Target, a bacterial DUF86 domain-containing protein: MLRYNKDKVSKLIFEMQKALNRLDSISKIEKEEFLSNPDKIDSAKYNFILAIESAIDICNHTISHNGFRPPQDYADTFKVLAEQGILQEDFVNNLRNMVKFRNRLLFDFKK

Starting antibody Fv, with heavy (H:) and light (L:) chains each numbered sequentially: VH: QVQLQESGAEVMKPGASVKISCKATGYTFVISFMEWMKQRPGGGLEYIGEIIPILNNIYYNEKFKGKATFTADTSSNTAYMQLSSLTSEDSAVYYCARDQDGRQYWGQGTTLTVSS VL: DIELTQSPATLSVTPGDSVSLSCRASQSILDYLHWYQQKSHEPPRLLIKYANQLVSGIPSRFSGSGSGTDFTLSINSVETEDFGMYFCGQDYGLTVTFGGGTKLEIK

Predicted starting complex, target first:
Amino acid sequence: MLRYNKDKVSKLIFEMQKALNRLDSISKIEKEEFLSNPDKIDSAKYNFILAIESAIDICNHTISHNGFRPPQDYADTFKVLAEQGILQEDFVNNLRNMVKFRNRLLFDFKK
Amino acid sequence: QVQLQESGAEVMKPGASVKISCKATGYTFVISFMEWMKQRPGGGLEYIGEIIPILNNIYYNEKFKGKATFTADTSSNTAYMQLSSLTSEDSAVYYCARDQDGRQYWGQGTTLTVSS
Amino acid sequence: DIELTQSPATLSVTPGDSVSLSCRASQSILDYLHWYQQKSHEPPRLLIKYANQLVSGIPSRFSGSGSGTDFTLSINSVETEDFGMYFCGQDYGLTVTFGGGTKLEIK
């Protein structure tokens, strides 16, 4: 049985859902309007980062509250959960791709 | 069934520019990377950079900044790489690849020959 | 940039032999190491992803091991279609890099 703080996990889920709702609203913008609007593009990038970071934070919270081995970086976070049988390997690979995407977006913002 | 189809071989003069295309089929546009690679004869692979077409998010390997320019046309699922100020050192095979799970999908390669 | 050093540069074997190819990274890349086969005039073909995950459709005589900085591709009982170039590649860093390759050739 996984141990976790319900209030902290609920807050992280709420932040994730808020970012996803923003992305959903942005996805309804006409394509040419979106691509011509740097503010909308930057908002999409920011909300992707926020959603992905919320998911990572839920995983880190789960790891720390269950005494699993400490991860070496974000991608190792998912590997730790796979070691415990909580995540399947194919899903971990999807999550690694998501972290790579987030890292590229962060690099672009720092420019 | 993901497929990447590159444009045909090019023979160019020094100083010219060339635009190589890579048309993707068999997938929906989601958060995806399109990568570009260079391979000189008898040599290893070099990463040029990548684009996320929907967000127009581009990363160039420092070695290729100013040499390569990426664009994409999301309506035709086609990525483009322009190489400028061509020299004989640009003679190579150029690949596009989809950066997902170790790059299972590669274009067939575009051979560029730069000669006077 | 993260350097990948492959050894040996050339490996001459007889079909039926078992072989191991080495790839060493200049810093830890965890398991973000992928193995490719390349035959003349063809694009690279992905064999192993994430150090040890066999790609669907690749023969089970191929296997990968290692993590951190030292990685190995093993081919159990080499077949005639296995001769060609083998590359390792990493995508742990922002800039993707590849090893110089190992040529597997018939003795």
């Amino acid at each position: 049985m996984l141990r976790y703080n319900k209030d902290k996990v609920s807050k992280l889920i709420f932040e994730m859902q808020k970012a996803l709702n923003r992305l959903d609203s942005i996805s309804k913008i006409e394509k040419e309007e979106f691509l011509s609007n740097p503010d909308k593009i930057d908002s999409a990038k920011y909300n992707f980062i926020l959603a992905i970071e919320s998911a990572i934070d839920i995983c880190n919270h789960t790891i720390s509250h269950n005494g699993f081995r400490p991860p070496q970086d974000y991608a190792d976070t998912f590997k730790v959960l796979a070691e415990q049988g909580i995540l399947q390997e194919d899903f971990v690979n999807n999550l690694r791709n998501m972290v790579k995407f987030r890292n590229r977006l962060l690099f672009d913002f720092k420019k | 069934q993901v497929q990447l189809q590159e444009s045909g071989a090019e023979v160019m003069k020094p100083g010219a520019s060339v635009k190589i295309s890579c048309k993707a089929t068999g997938y929906t546009f989601v958060i995806s990377f399109m990568e570009w690679m260079k391979q000189r004869p008898g040599g290893g692979l070099e990463y040029i950079g990548e684009i996320i077409p929907i967000l127009n998010n581009i990363y160039y390997n420092e070695k290729f900044k100013g040499k390569a320019t990426f664009t994409a046309d999301t309506s035709s699922n086609t990525a483009y790489m322009q190489l400028s100020s061509l020299t004989s050192e640009d003679s190579a095979v150029y690949y596009c690849a989809r950066d997902q799970d170790g790059r299972q999908y590669w274009g067939q390669g575009t051979t560029l020959t730069v000669s006077s | 940039d993260i350097e990948l050093t492959q050894s040996p540069a050339t490996l001459s074997v007889t079909p039926g032999d078992s072989v191991s190819l080495s790839c060493r990274a200049s810093q830890s890349i965890l398991d973000y190491l992928h193995w490719y086969q390349q035959k003349s005039h063809e694009p690279p073909r992905l064999l192993i992803k994430y150090a040890n995950q066999l790609v669907s459709g690749i023969p089970s005589r191929f296997s990968g091991s290692g993590s951190g900085t030292d990685f190995t591709l093993s081919i159990n009982s080499v077949e005639t279609e296995d001769f060609g170039m083998y590359f390792c590649g990493q995508d742990y860093g922002l800039t993707v890099t590849f090893g110089g390759g190992t040529k597997l050739e018939i003795k």

All structures and binding outcomes here are computed predictions, not measurements.

## Mutant 1

The substitution H:p.Val30Gly removes a CDR-H1 side chain that has no steady contact with the target. Is the mutant predicted to show higher affinity than the parent, meaning the best design so far?

Prediction: Yes, higher, and it becomes the parent. H:Gly30 makes no steady contact either, and L:Leu94 stops packing against Arg104 (residues without a prefix are the target's). Glycine may let the loop settle differently, but the contacts do not explain the gain.

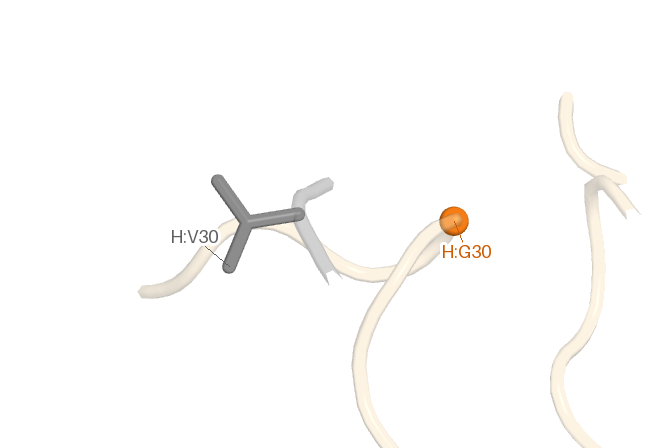
H:p.Val30Gly is shown with the old binder laid onto the new pose, the old side chain gray and the new residue orange, with no target residue (blue in close-ups) near enough to draw. In every panel, a dashed line is a polar contact in that particular model; only those that persist from model to model count as bonds in the text.

## Mutant 2

In CDR-H2, H:Glu50 rests against Arg104 and forms a salt bridge with it. Should H:p.Glu50Asn be expected to gain binding?

Prediction: No, it loses a great deal. The mutant cannot be placed on the target with confidence. Asparagine is shorter and uncharged, so the likely cause is that Arg104 loses its acidic partner.

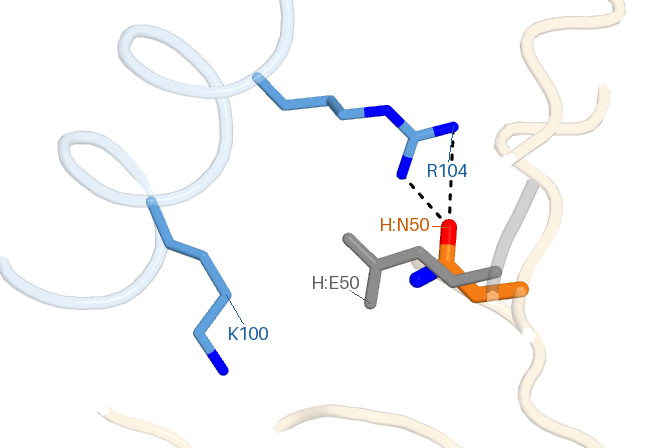
H:p.Glu50Asn is shown with Lys100 and Arg104.

## Mutant 3

H:p.Asp101Gly replaces a CDR-H3 residue that hydrogen-bonds to Asn97 through both side chain and backbone. L:p.Leu30Arg replaces a CDR-L1 residue that leans on Gln72 in a target loop. Is the pair a predicted gain, a loss or neutral?

Prediction: Loss. No reliable pose emerges. Glycine gives up a hydrogen-bonding side chain and may loosen CDR-H3, while arginine puts a long, charged group at a packing contact. Either could be responsible.

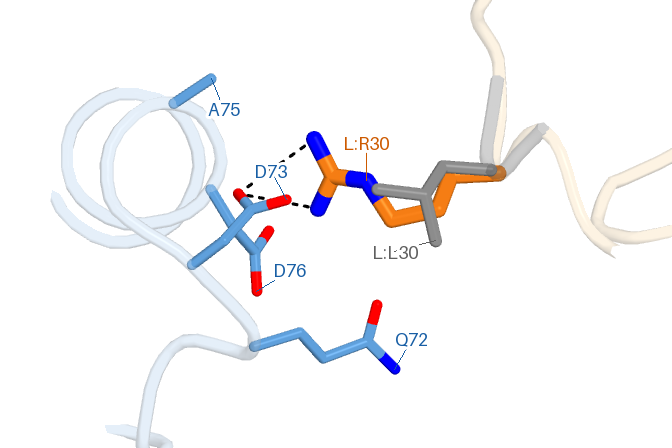
L:p.Leu30Arg is shown with Gln72, Asp73, Ala75 and Asp76.

## Mutant 4

This mutant combines H:p.Phe33Glu, L:p.Tyr50Arg and L:p.Leu94Glu. In the parent, H:Phe33 of CDR-H1 lies against Lys100, Phe101 and Arg104, and L:Tyr50 of CDR-L2 against Asn93 and Arg96. L:Leu94 of CDR-L3 touches Phe107 and hydrogen-bonds to Arg104 through its backbone. True or false: would the mutant be predicted to outperform the parent?

Prediction: False, it would fall far short. Its placement is uncertain. Three packing side chains become charged at once, which plausibly strips away nonpolar contact, and L:Arg50 may also repel Arg96.

## Mutant 5

H:Tyr59 in CDR-H2 packs against Arg104 and Phe107. If H:p.Tyr59His is introduced, is binding predicted to drop?

Prediction: No, it rises, and the substitution is carried forward. H:His59 keeps only the Phe107 contact. L:Leu94 packs against Arg104 again, while H:Tyr47 loses a hydrogen bond to it. The smaller ring may give Arg104 more room, though these contacts offer no clear explanation.

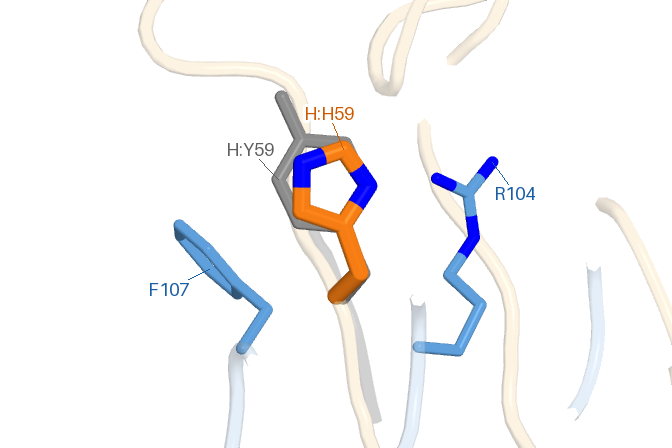
H:p.Tyr59His is shown with Arg104 and Phe107.

## Mutant 6

CDR-H2 receives H:p.Glu50Asp, H:p.Leu55Phe and H:p.Asn57Thr. H:Glu50 packs against Arg104 and pairs with its charge, and H:Leu55 touches Lys45 and Phe48. H:Asn57 hydrogen-bonds to the Arg104 backbone and contacts Leu105 and Asp108. Does the mutant show enhanced predicted affinity?

Prediction: Yes, enhanced, and all three substitutions enter the parent. H:Asp50 preserves the salt bridge. H:Phe55 spreads over Ile41, Ala44, Lys45, Phe48, Phe101 and Leu105, a largely hydrophobic patch between helices that should suit an aromatic ring. H:Thr57 packs against Arg104 and Asp108 and hydrogen-bonds to the latter. Together these may outweigh the loss of a salt bridge from L:Asp91 to Lys100, but the credit cannot be divided.

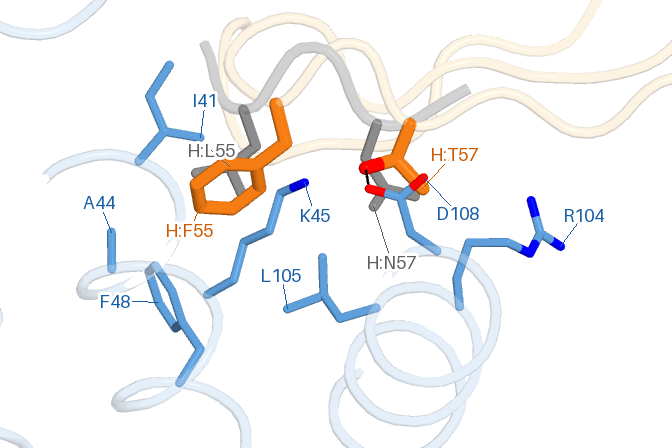
H:p.Leu55Phe and H:p.Asn57Thr are shown with Ile41, Ala44, Lys45, Phe48, Arg104, Leu105 and Asp108.

## Mutant 7

H:p.Phe33Tyr adds a hydroxyl to the ring that lies on Lys100, Phe101 and Arg104. Should it be considered a predicted gain-of-binding substitution?

Prediction: No, it loses binding. H:Tyr33 retains those contacts and adds a hydrogen bond to the Lys100 backbone, so the contacts alone do not account for the loss. Burying the hydroxyl may cost more than the new bond repays.

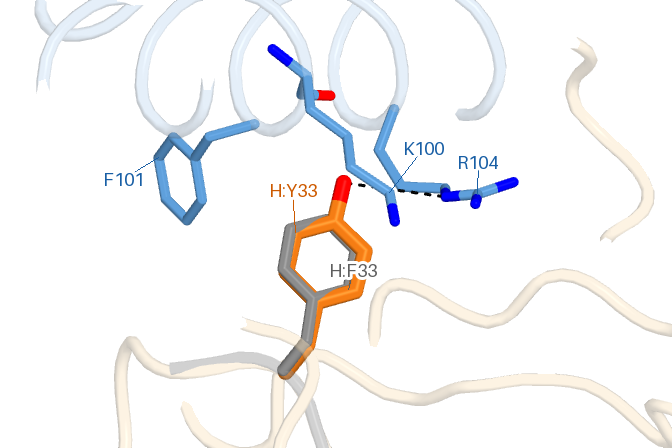
H:p.Phe33Tyr is shown with Lys100, Phe101 and Arg104.

## Mutant 8

H:p.Phe55Glu places an acid where the parent's ring covers Ile41, Ala44, Lys45, Phe48, Phe101 and Leu105. Which label fits its predicted binding: gain, loss or neutral?

Prediction: Loss, and a large one. The complex has no dependable pose. Although Lys45 offers an opposite charge, the rest of the patch is nonpolar and probably cannot compensate for taking a carboxylate out of water.

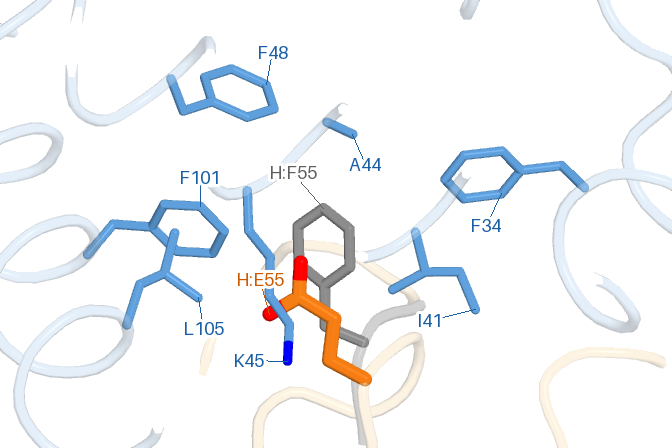
H:p.Phe55Glu is shown with Ile41, Ala44, Lys45, Phe48, Phe101 and Leu105.

## Mutant 9

H:p.Phe33Leu, H:p.Phe55Ile and L:p.Tyr50Gln each replace an aromatic residue. H:Phe33 sits on Lys100, Phe101 and Arg104, H:Phe55 on the patch around Phe48, and L:Tyr50 on Asn93 and Arg96. True or false: would this mutant beat the parent in predicted binding?

Prediction: False, it would do much worse. No trustworthy binding geometry is found. The smaller replacements probably cover less surface than the flat rings, although the share of each is unknown.

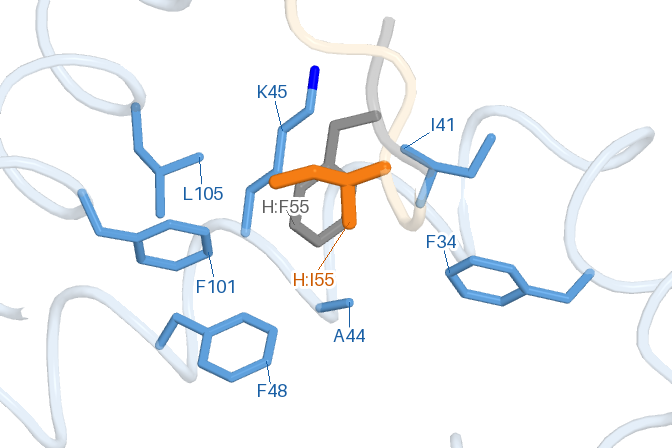
H:p.Phe55Ile is shown with Ile41, Ala44, Lys45, Phe48, Phe101 and Leu105.

## Mutant 10

H:p.Asp50Glu and H:p.Phe55Leu restore two starting residues. H:Asp50 forms a salt bridge with Arg104, and H:Phe55 spans the hydrophobic patch. With both reverted, is binding predicted to drop?

Prediction: Yes, it drops. H:Glu50 still pairs with Arg104. H:Leu55 touches Lys45, Phe48 and Phe101 and makes a backbone hydrogen bond to Lys45, but misses Ile41, Ala44 and Leu105. That reduced coverage is the likelier cause, though the length of the acid may matter too.

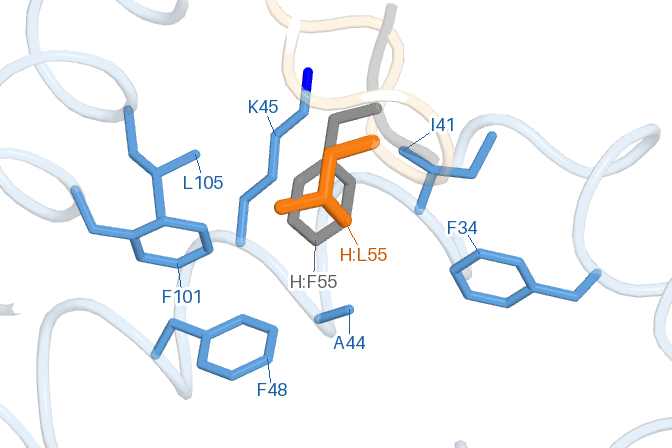
H:p.Phe55Leu is shown with Ile41, Ala44, Lys45, Phe48, Phe101 and Leu105.

## Mutant 11

H:p.Phe55Trp enlarges the ring on the hydrophobic patch. H:p.Thr57Asn replaces the residue that touches Arg104 and hydrogen-bonds to Asp108. Is affinity predicted to be enhanced over the parent?

Prediction: No, it is greatly diminished. H:Trp55 reaches the same residues as phenylalanine. H:Asn57 hydrogen-bonds to Arg104 but leaves Asp108. H:Ile58 also loses its backbone hydrogen bond to Lys111, and H:His59 its packing against Arg104. The bulkier ring may displace the loop, or the Asp108 bond may be missed; the two are not separated here.

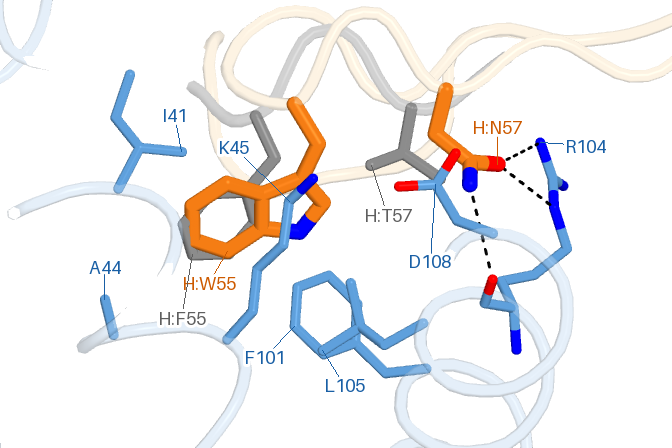
H:p.Phe55Trp and H:p.Thr57Asn are shown with Ile41, Lys45, Phe101, Arg104, Leu105 and Asp108.

## Mutant 12

H:Thr57 packs against Arg104 and Asp108 and hydrogen-bonds to that aspartate. Should H:p.Thr57Arg count as a predicted gain of binding?

Prediction: No, it is a loss. H:Arg57 forms no salt bridge with Asp108. It instead rests on Leu105, hydrogen-bonds to its backbone and comes close to the positive charge of Lys45. The bond from H:Ile58 to Lys111 also disappears. Repulsion and the lost Asp108 contact probably both contribute.

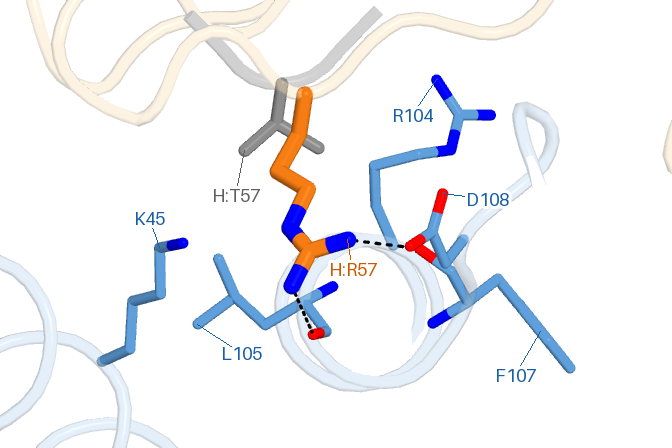
H:p.Thr57Arg is shown with Lys45, Arg104, Leu105 and Asp108.

## Mutant 13

H:p.Ile54Leu alters a CDR-H2 residue resting on Phe34, and H:p.Phe55Thr alters its neighbor on the hydrophobic patch. Is the predicted effect on binding a gain, a loss or neutral?

Prediction: Loss. H:Leu54 still meets Phe34, whereas H:Thr55 reaches only Ile41 and Lys45. The small polar side chain leaves most of the patch uncovered, making it the stronger suspect.

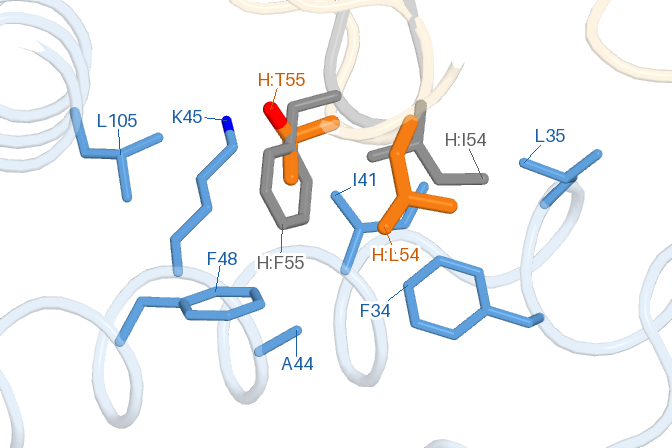
H:p.Phe55Thr and H:p.Ile54Leu are shown with Phe34, Ile41, Lys45, Phe48 and Leu105.

## Mutant 14

H:p.Thr28Asp changes a CDR-H1 residue with no steady target contact, and L:p.Tyr92Asn changes a CDR-L3 residue that only grazes Asp73. True or false: would the mutant be expected to outperform the parent?

Prediction: True, it would, and it becomes the parent. Neither new residue holds a steady contact. However, L:Tyr32 now packs against Asp73 and hydrogen-bonds to it, and L:Asp91 regains its salt bridge with Lys100, while H:Ile52 loses touch with Arg104. The benefit seems indirect, perhaps from freeing space in the light chain, but cannot be assigned to either substitution.

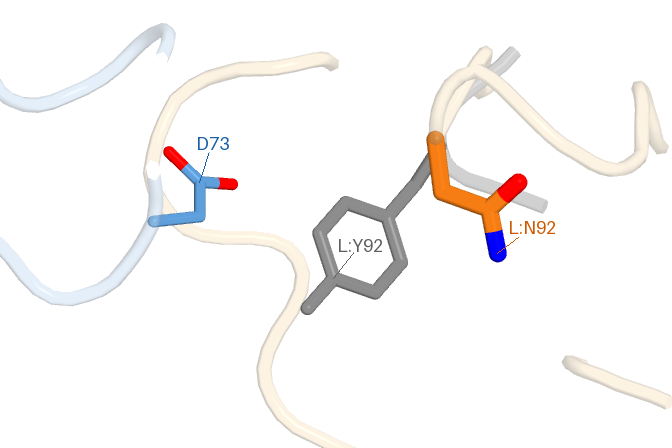
L:p.Tyr92Asn is shown with Asp73.

## Mutant 15

This mutant carries H:p.Phe55Lys, L:p.Tyr32Phe and L:p.Leu94Trp. H:Phe55 covers the hydrophobic patch, L:Tyr32 of CDR-L1 touches and hydrogen-bonds to Asp73, and L:Leu94 just brushes Arg104. Assuming all three are introduced, is binding predicted to fall?

Prediction: Yes, steeply. The binder's position becomes uncertain. Lysine would bring charge into a nonpolar patch beside Lys45, L:Phe32 lacks the hydroxyl for bonding to Asp73, and tryptophan may crowd Arg104. Any of these could contribute.

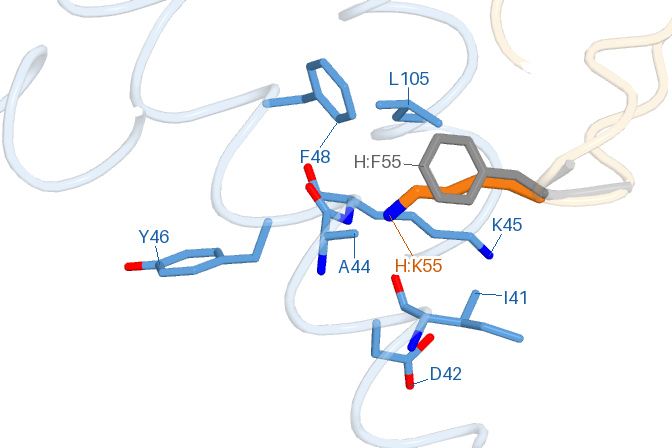
H:p.Phe55Lys, laid onto the parent's pose, is shown with Ile41, Ala44, Lys45, Phe48 and Leu105.

## Mutant 16

Here H:p.Phe55Val accompanies L:p.Asp31Leu and L:p.Gly93Lys. H:Phe55 lies on the patch around Phe48, L:Asp31 of CDR-L1 forms salt bridges with Lys79 and Arg96, and L:Gly93 of CDR-L3 hydrogen-bonds to Arg104 through its backbone. Does predicted affinity improve on the parent's?

Prediction: No, it is much weaker. H:Val55 touches only Lys45, L:Leu31 merely skims the two basic residues, and L:Lys93 has no steady contact. Elsewhere, H:Glu35 loses a salt bridge to Lys100 and H:Thr57 its bond to Asp108. The decline probably reflects lost packing and lost charge pairing together.

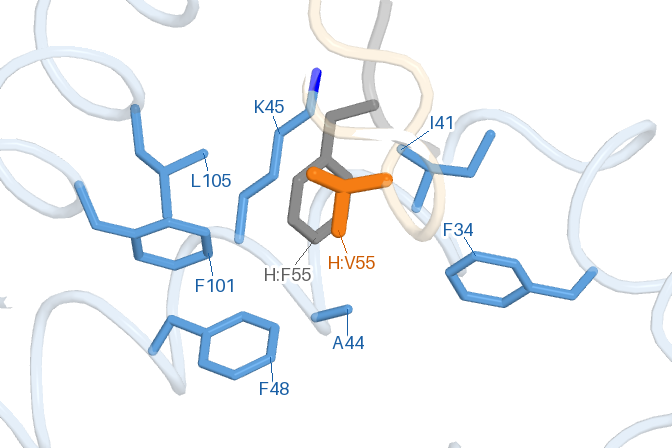
H:p.Phe55Val is shown with Ile41, Ala44, Lys45, Phe48, Phe101 and Leu105.

## Mutant 17

H:p.Phe33Asp, H:p.Phe55Ile and H:p.Thr57Ser shorten three side chains. H:Phe33 packs against Lys100, Phe101 and Arg104, H:Phe55 fills the hydrophobic patch, and H:Thr57 touches Arg104 and bonds to Asp108. Should the mutant be expected to gain binding?

Prediction: No, it loses heavily. H:Asp33 forms a salt bridge with Arg104, and H:Ser57 hydrogen-bonds to Arg104 and Asp108. Yet H:Ile55 reaches only Lys45, and H:Glu35 parts from Lys100. The added polar bonds apparently cannot replace the packing of the two rings.

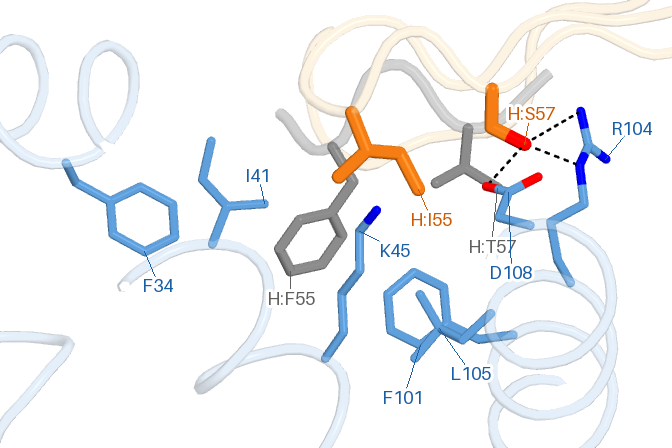
H:p.Phe55Ile and H:p.Thr57Ser are shown with Ile41, Lys45, Phe101, Arg104, Leu105 and Asp108.

## Mutant 18

The substitutions are H:p.Asp50Thr, H:p.Phe55Met and L:p.Asp31Phe. In this parent, H:Asp50 forms salt bridges with Lys100 and Arg104, H:Phe55 covers the hydrophobic patch, and L:Asp31 pairs with Lys79 and Arg96. Is the predicted result a gain, a loss or neutral?

Prediction: Loss, by a wide margin. No convincing pose is obtained. Removing acids from two basic sites is a plausible cause, so this says little about methionine by itself.

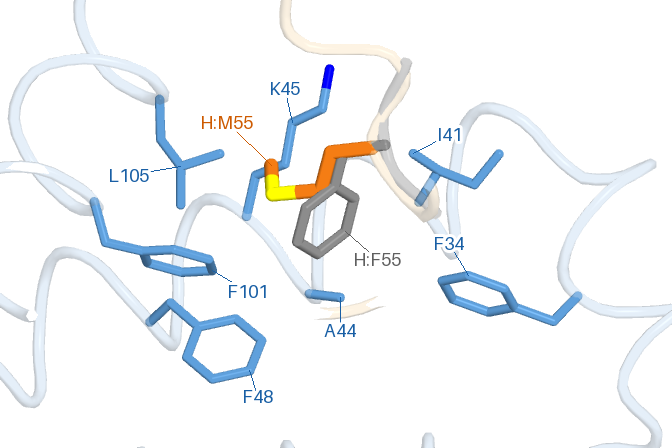
H:p.Phe55Met, laid onto the parent's pose, is shown with Ile41, Ala44, Lys45, Phe48, Phe101 and Leu105.

## What the target asks of a binder

Mutant 14 is the best design overall, with a confidently modelled interface and far better predicted binding than the start. It carries H:p.Thr28Asp, H:p.Val30Gly, H:p.Glu50Asp, H:p.Leu55Phe, H:p.Asn57Thr, H:p.Tyr59His and L:p.Tyr92Asn.

Final sequence: VH: QVQLQESGAEVMKPGASVKISCKATGYDFGISFMEWMKQRPGGGLEYIGDIIPIFNTIHYNEKFKGKATFTADTSSNTAYMQLSSLTSEDSAVYYCARDQDGRQYWGQGTTLTVSS VL: DIELTQSPATLSVTPGDSVSLSCRASQSILDYLHWYQQKSHEPPRLLIKYANQLVSGIPSRFSGSGSGTDFTLSINSVETEDFGMYFCGQDNGLTVTFGGGTKLEIK

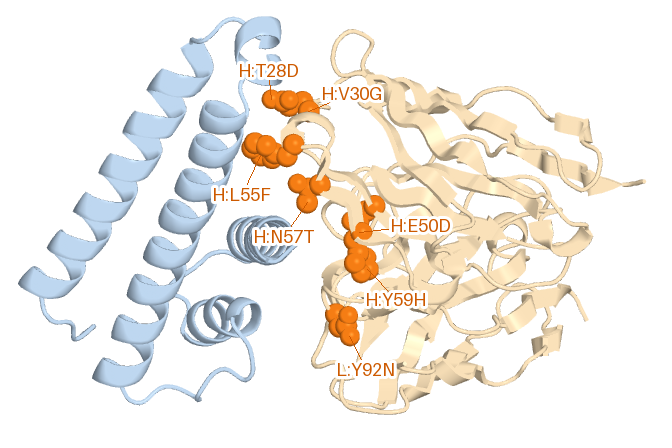
The whole final complex is shown with the target pale blue, the binder pale orange and the side chains that differ from the start as orange spheres.

The predictions favor two phenylalanines on the target's helices: H:Phe55 in the patch formed by Ile41, Ala44, Lys45, Phe48, Phe101 and Leu105, and H:Phe33 against Lys100, Phe101 and Arg104. Every mutant replacing either one fares worse, though only H:p.Phe55Glu and H:p.Phe33Tyr are tested alone.

They also favor acids facing the target's basic residues. H:Asp50 pairs with Arg104 and Lys100, and H:Glu35, H:Asp99 and L:Asp91 also pair with Lys100. L:Asp31 serves Lys79 and Arg96, although it is only ever changed in combination.

Around this core, the preferred design has a small hydrogen-bonding residue, H:Thr57, at Asp108, with H:His59 against Arg104, L:Tyr32 at Asp73 and L:Tyr50 on Asn93 and Arg96. Positions with little direct contact, such as H:Gly30, can also improve predicted binding.

The predictions argue against neutralizing the acid at H:50, putting charged or small side chains at H:55, placing a positive charge near Lys45, and trading aromatic packing for extra polar bonds.